Nanobody edits against a Caudoviricetes tail assembly chaperone

The nanobody covered a mostly helical surface of its target, a tail assembly chaperone from Caudoviricetes. This surface mixed leucine, valine and methionine side chains with polar and charged ones, and included some neighbouring loop residues. Every structure and outcome here is a prediction, with no binding measurements behind it.

Target sequence: MTEYAPMLPGFEAPKTGMSKLEQRCSQHLVMLQDLGLLKDQDQVMAQLVMDLAHAVALSAAAGKAAGTALAVKPLMEALDKLPKPATEDAFAKMMQEAGLVG

Starting nanobody: EVQLVESGGGLVQPGGSLRLSCAASGSTDNINRKAWYRQAPGKGRELVAGITRSGKTKYADSVKGRFTISRDNAKNTLYLQMNSLRPEDTAVYYCAFIQVFYGYPGSIEYWGQGTLVTVSS

Backbone model:
Amino acid sequence: MTEYAPMLPGFEAPKTGMSKLEQRCSQHLVMLQDLGLLKDQDQVMAQLVMDLAHAVALSAAAGKAAGTALAVKPLMEALDKLPKPATEDAFAKMMQEAGLVG
Amino acid sequence: EVQLVESGGGLVQPGGSLRLSCAASGSTDNINRKAWYRQAPGKGRELVAGITRSGKTKYADSVKGRFTISRDNAKNTLYLQMNSLRPEDTAVYYCAFIQVFYGYPGSIEYWGQGTLVTVSS
Repeated sequence: MTEYAPMLPGFEAPKTGMSKLEQRCSQHLVMLQDLGLLKDQDQVMAQLVMDLAHAVALSAAAGKAAGTALAVKPLMEALDKLPKPATEDAFAKMMQEAGLVG
Repeated sequence: EVQLVESGGGLVQPGGSLRLSCAASGSTDNINRKAWYRQAPGKGRELVAGITRSGKTKYADSVKGRFTISRDNAKNTLYLQMNSLRPEDTAVYYCAFIQVFYGYPGSIEYWGQGTLVTVSS
């Protein structure tokens, strides 16, 4: 739908309501879809990933360390339960870029 | 901000070849679709070829077997090799770098200004 999309620089930061963590999780899920790895049974887990990333973003923006900590572990567990690409590099790289590992 | 500059268009005889280039500047870390579109006079813009971040390609039926999309990630450049050109391929060709999102509507799209390809019979 090229005529519908504007010739804009894009949604660079919180204008869309998406934090950097949410953008990285979204990109990972799009990659899984493109590879044909994200099946119908994975859609609930994929949505959970996005909801948890949103919760982390809201808690972090509000400066609530306890709320942020409560969401990070379930998020990492949900990401780990998604289908894995053929190379673990893609998954490990996503985790690093999302700030989920040291 | 991504800026795209197409090049390589021109006048060519039927059966000839051209290679289009699209050089991107700015950060493309979030781009997960790259594509070539074309618009012939009096017609709407149509997808010619696309490539995903993972390398999966798609082509319009009218160009399959004749056109090849490729990329050089180190140079941040997208290519379209056009072989066996026909008068029907005459159009302005546009490069697009696109970010789509899981579970959210809309996309972020960056477009070049286009390069004219004319195939004269």

Residues are numbered sequentially along each chain, not by an antibody scheme. In the starting model, CDR1 lay against target Gln27, Val30 and Asp34, and CDR2 against Asp34 and Leu35. CDR3 spanned the surface from Met18 to Met50. Each mutant was made from, and compared with, the baseline, meaning the best design up to that point.

Mutant 1. D29S, in CDR1, left predicted affinity about the same. Binder Asp29 had hydrogen-bonded to target Gln27 through its backbone, whereas serine kept no lasting contact. The nanobody moved, and its Tyr104 came away from target Met18. These losses had no evident cost, and the baseline was kept.

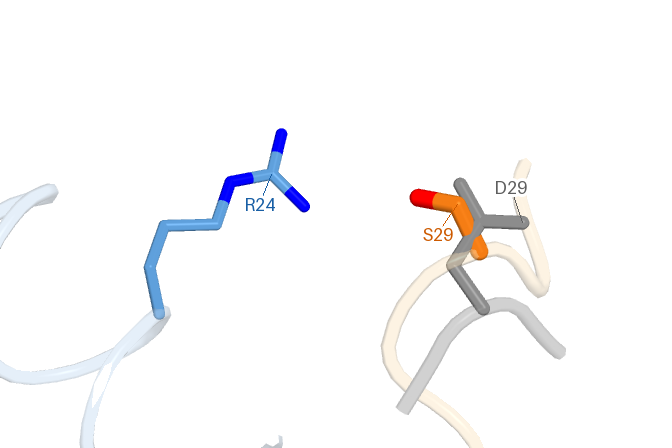
D29S near target Arg24, with the old side chain in gray, the new one in orange and target residues in blue. These views use one predicted model apiece and draw its polar contacts as dashes; only those that persist from model to model count as bonds in the text.

Mutant 2. With Y104R and G106E together in CDR3, predicted affinity increased. Binder Tyr104 had rested against target Met18 and hydrogen-bonded to Glu22. Arginine, whose long stem can also cover a methionine, kept only the Met18 contact. Position 106 made no lasting contact as either glycine or glutamate. The contacts did not explain the gain, and neither edit could be credited alone. Both entered the baseline.

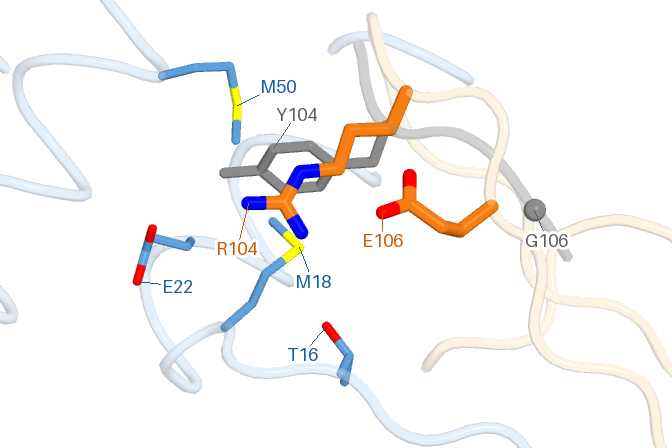
Y104R and G106E with target Thr16, Met18, Glu22 and Met50.

Mutant 3. T52L, in CDR2, made no appreciable difference to predicted affinity. Leucine lay against target Asp34 just as threonine had. The larger hydrocarbon side chain found no new partner beside this charged residue, and Thr52 stayed.

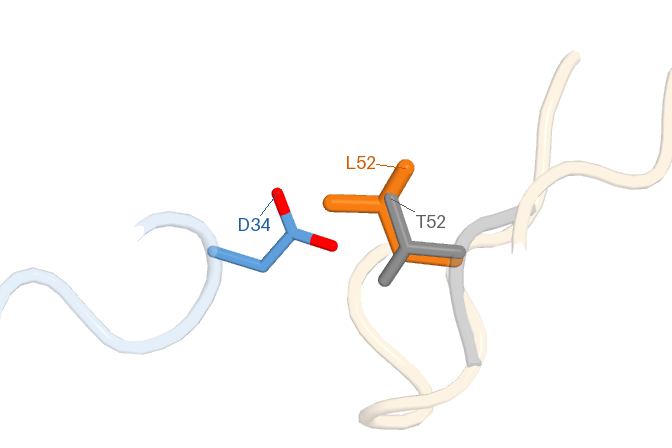
T52L beside target Asp34.

Mutant 4. Y102S, in CDR3, was far less likely to bind, by the model. Binder Tyr102 had nestled among target Leu29, Gln33, Leu38, Ala46 and Met50, hydrogen-bonding to Gln43 and, through its backbone, to Ser26. With serine, the nanobody could not be placed reliably. A side chain so short probably left this largely hydrophobic pocket empty. The edit was dropped.

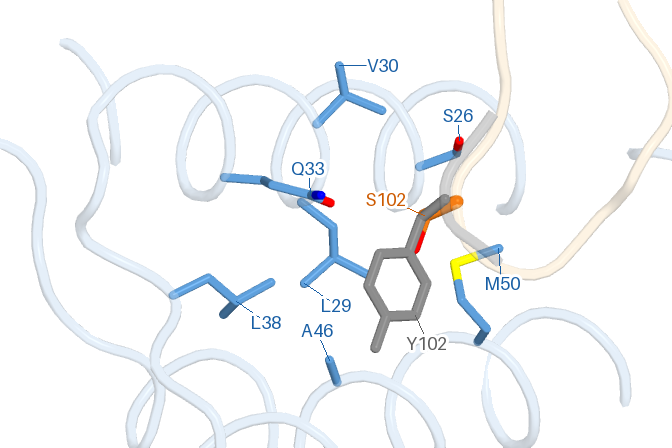
Y102S with target Ser26, Leu29, Gln33, Leu38, Ala46 and Met50.

Mutant 5. Predicted affinity was lower with S54K, in CDR2. Binder Ser54 had touched target Leu35, and lysine reached Met31 as well. The added contact may have been a poor trade, since it brought a positive charge close to hydrophobic side chains with no salt bridge in return. The baseline did not change.

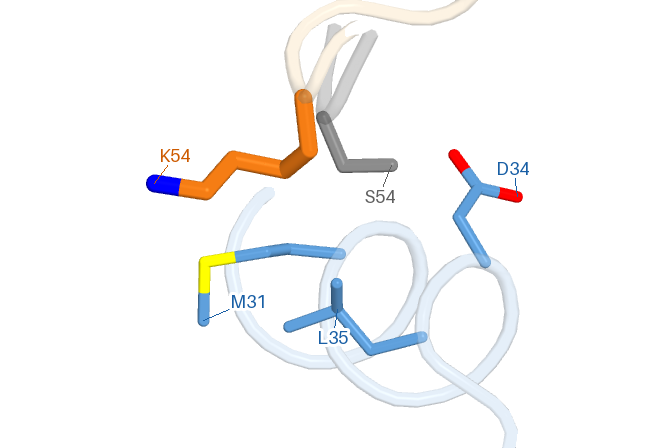
S54K with target Met31, Asp34 and Leu35.

Mutant 6. K56R, also in CDR2, left predicted affinity essentially unchanged. Binder Lys56 had only grazed target Asp34, while arginine lay against it and hydrogen-bonded to its backbone. Such a bond may have been worth little if water could serve equally well. Lys56 was retained.

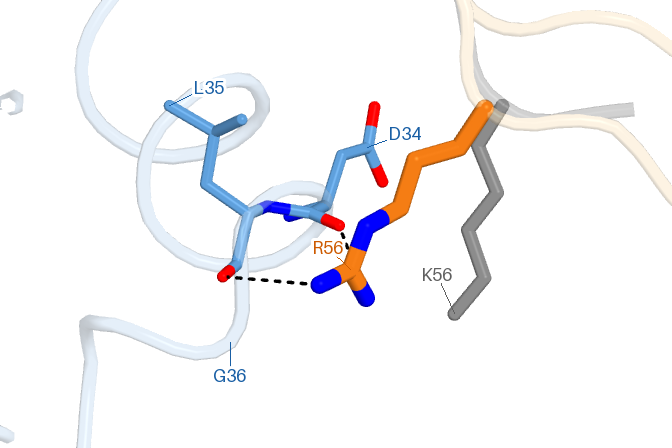
K56R with target Asp34, Leu35 and Gly36.

Mutant 7. Y102V brought a large decrease in predicted affinity and was set aside. The model gave no dependable placement for the nanobody, so no new contacts could be read. Valine was hydrophobic but presumably too short to reach target Leu38, Ala46 and Met50 as tyrosine had.

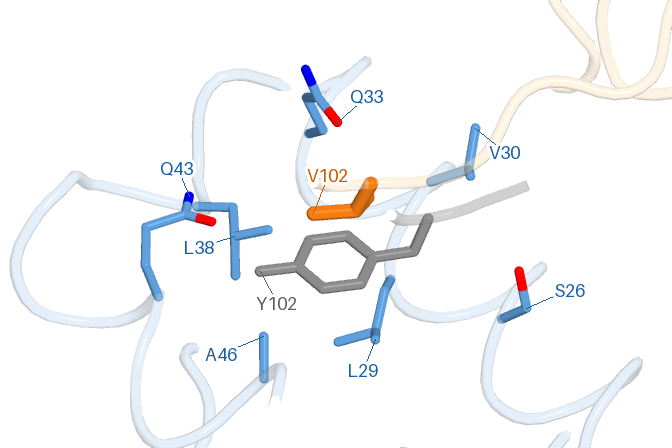
Y102V with target Ser26, Leu29, Leu38, Gln43 and Ala46.

Mutant 8. For Y102R, predicted affinity was much lower. Arginine preserved the hydrogen bonds to target Ser26 and Gln43 and lay against Ser26, Leu29 and Met50, but lost Gln33, Leu38 and Ala46. Length and hydrogen bonding were therefore not enough. A charged, flexible side chain probably suited the pocket poorly compared with a neutral ring. Tyr102 remained.

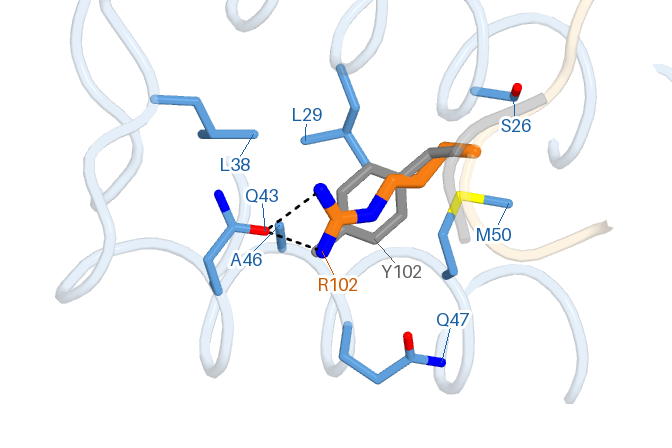
Y102R with target Ser26, Leu29, Leu38, Gln43, Ala46 and Met50.

Mutant 9. S54V made the nanobody more likely to bind, by the model. Where serine had met only target Leu35, valine met both Asp34 and Leu35. Its compact, nonpolar branch plausibly covered the leucine better without introducing lysine's charge. Val54 joined the baseline.

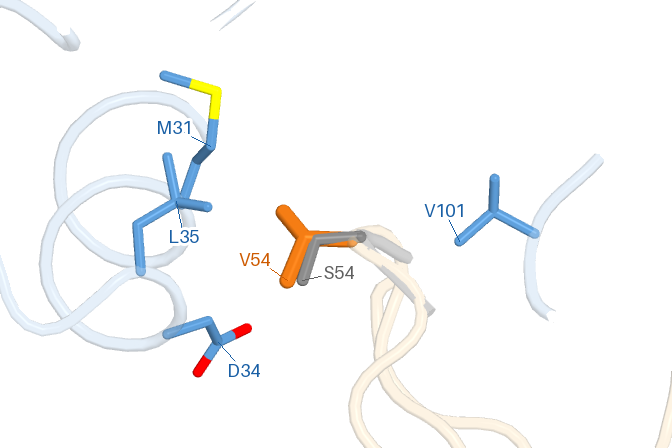
S54V with target Met31, Asp34, Leu35 and Val101, the old binder laid onto the new pose.

Mutant 10. Predicted affinity decreased with V54W. Tryptophan kept target Leu35 and reached Met31, but gave up Asp34. The nanobody settled differently: its Ile108 met target Thr16, while its Lys56 lost a hydrogen bond that it made to the Asp34 backbone in the current baseline. The indole ring may have been too bulky for this spot, and valine was kept.

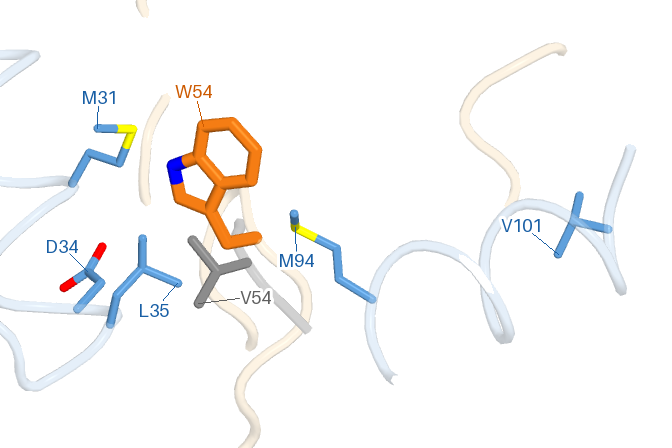
V54W with target Met31, Asp34, Leu35, Met94 and Val101.

Mutant 11. N32Y, in CDR1, sharply decreased predicted affinity. Binder Asn32 had sat against target Gln27 and Val30 and hydrogen-bonded to Gln27. Tyrosine touched both and added Met31, but the hydrogen bond disappeared. Binder Asn30 and Tyr102 also gained contacts, with target Gln27 and Ser26 respectively. The small amide's fit and hydrogen bond seemed to matter more than extra touching surface, and the edit was not kept.

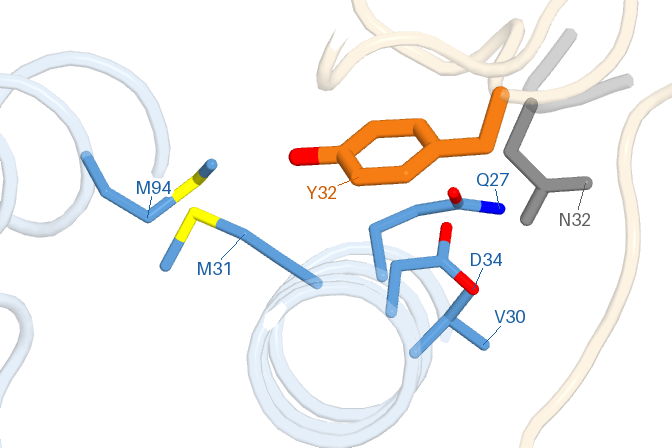
N32Y with target Gln27, Val30, Met31, Asp34 and Met94.

Mutant 12. The CDR3 pair F101P and R104Y was much less likely to bind, by the model. Binder Phe101 and Arg104 had both leaned on target Met18. Proline merely brushed Met18, Ser26 and Val30, and tyrosine only skimmed Met18. The nanobody changed position, with its Val100 leaving target Val30 and its Tyr102 gaining contact with Ser26. Uncovering Met18 was a plausible cause, though this mutant could not separate the edits. Neither was carried forward.

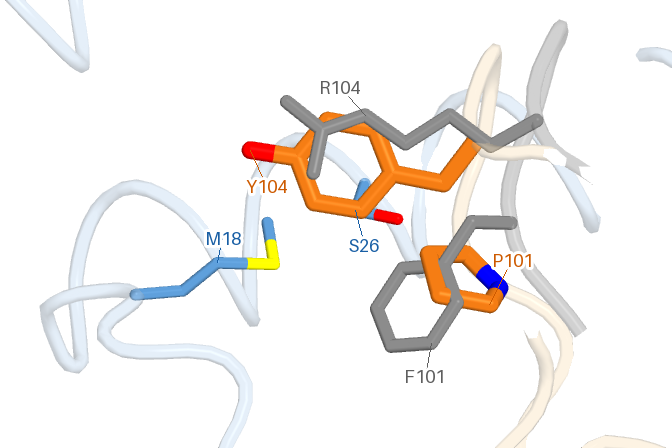
F101P and R104Y with target Met18 and Ser26, the old binder laid onto the new pose.

Mutant 13. Y102M gave lower predicted affinity, though the fall was smaller than with serine, valine or arginine. In a slightly different arrangement, methionine kept the backbone bond to target Ser26 and touched Leu29, Val30 and Gln33. It lost Leu38, Gln43, Ala46 and Met50. A long, nonpolar side chain apparently replaced part of the ring's role, but not enough to change the baseline.

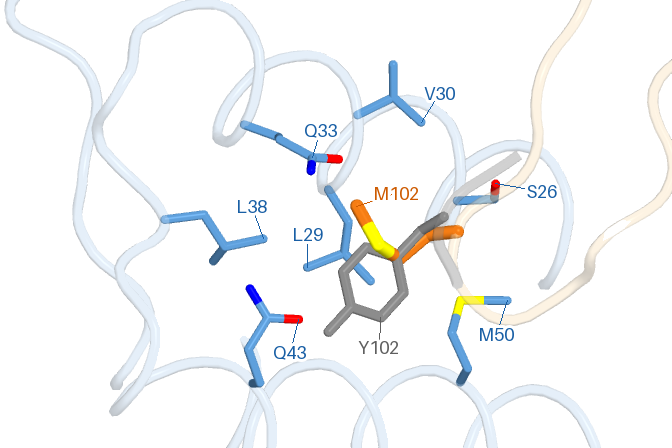
Y102M with target Ser26, Leu29, Val30, Gln33, Leu38, Gln43 and Met50.

Mutant 14. With Y102T, predicted affinity was far lower, and the baseline stood. As with serine and valine, no trustworthy bound arrangement emerged. Threonine offered a hydroxyl and a methyl group, but probably lacked the reach to bring either to tyrosine's partners.

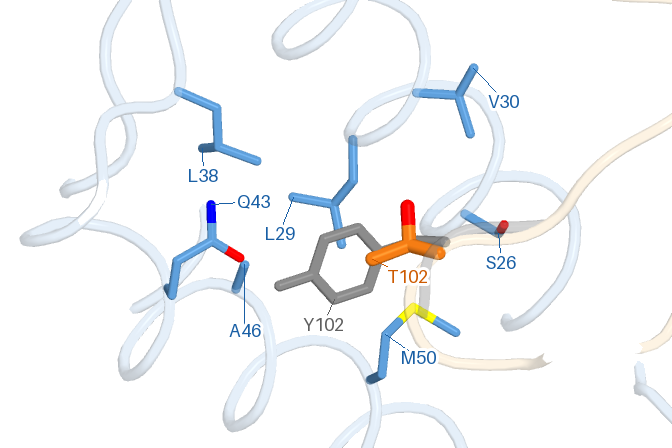
Y102T with target Ser26, Leu29, Val30, Leu38, Gln43, Ala46 and Met50.

Mutant 15. F101P alone decreased predicted affinity greatly. Phenylalanine's contact with target Met18 again gave way to glancing ones with Met18, Ser26 and Val30, and binder Val100 again left Val30. New contacts from binder Asn30 to target Gln23 and from Tyr102 to Ser26 did not compensate. Proline was thus sufficient for a loss like that of mutant 12, perhaps because it both removed the aromatic ring and constrained the loop backbone. Phe101 stayed.

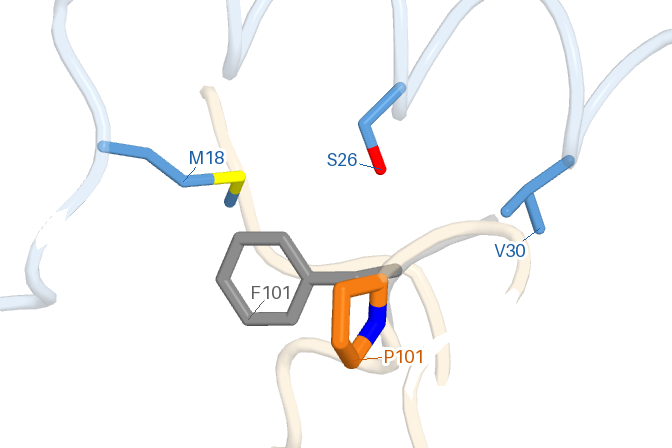
F101P with target Met18, Ser26 and Val30.

Mutant 16. Combining F101Q and Y102F made binding less likely, by the model. Glutamine still lay against target Met18. Phenylalanine kept the Ser26 backbone bond, added contact with that residue, and held Leu29, Gln33, Leu38 and Ala46. It lost Met50 and, lacking a hydroxyl, the bond to Gln43. Binder Val100 also parted from target Val30. Either edit could have caused the decline, and both were discarded.

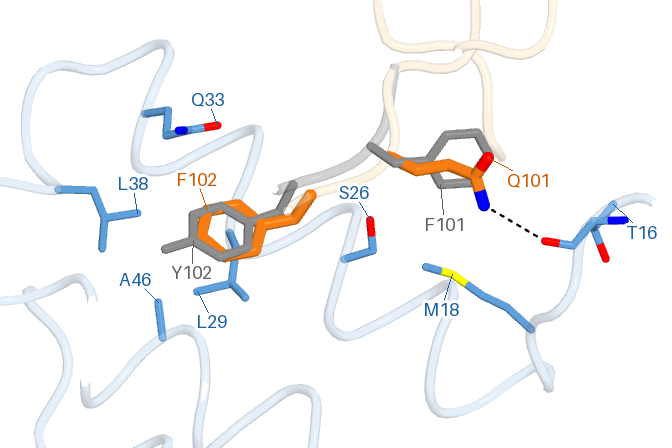
F101Q and Y102F with target Thr16, Met18, Ser26, Leu29, Gln33, Leu38 and Ala46.

Mutant 17. Predicted affinity was higher with N30L, in CDR1. Binder Asn30 had hydrogen-bonded to target Gln23 and, through its backbone, to Gln27. Leucine instead lay against Gln23 and Arg24, probably along their hydrocarbon stems. Binder Asp29 gained a salt bridge with target Arg24, binder Gln99 a hydrogen bond to Gln23, and binder Ile108 a contact with Thr16. The benefit may have come partly from these neighbours. This mutant became the baseline.

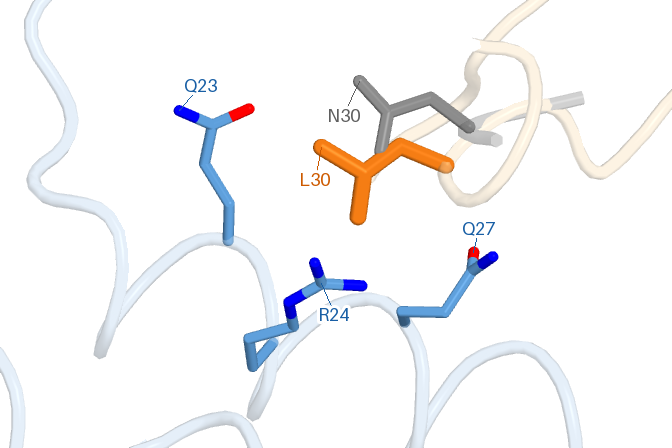
N30L with target Gln23, Arg24 and Gln27.

The best design overall was mutant 17, carrying N30L, S54V, Y104R and G106E. Its predicted affinity was far higher than that of the starting nanobody, although confidence in the modelled interface was only moderate.

Final nanobody: EVQLVESGGGLVQPGGSLRLSCAASGSTDLINRKAWYRQAPGKGRELVAGITRVGKTKYADSVKGRFTISRDNAKNTLYLQMNSLRPEDTAVYYCAFIQVFYGRPESIEYWGQGTLVTVSS

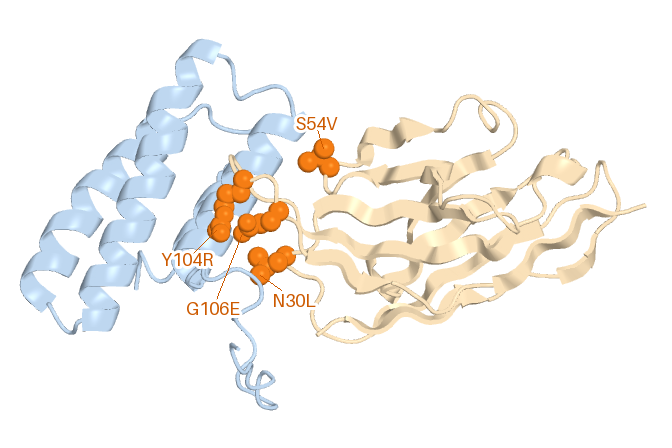
The final complex, with the target in pale blue, the binder in pale orange and side chains that differ from the start as orange spheres.

Above all, the predictions favored tyrosine at binder position 102, with its ring among target Leu29, Gln33, Leu38, Ala46 and Met50 and a hydrogen bond to Gln43. Short or charged replacements fared very badly, and methionine was only a partial substitute. Next to it, they favored Phe101 against target Met18, and strongly disfavored proline. Arg104 also met Met18, but its benefit was seen only together with Glu106.

In CDR1, the predictions favored leucine at 30, against target Gln23 and Arg24, and a small hydrogen-bonding asparagine over tyrosine at 32, beside Gln27. Binder Arg33 formed a salt bridge with target Asp34 but was never varied. In CDR2, they favored a compact hydrophobic residue at 54 against target Leu35, avoiding lysine and tryptophan. Positions 29, 52 and 56 each tolerated the one substitution tried. Across the surface, added contacts alone did not raise predicted affinity; the size and polarity of each side chain appeared to matter more.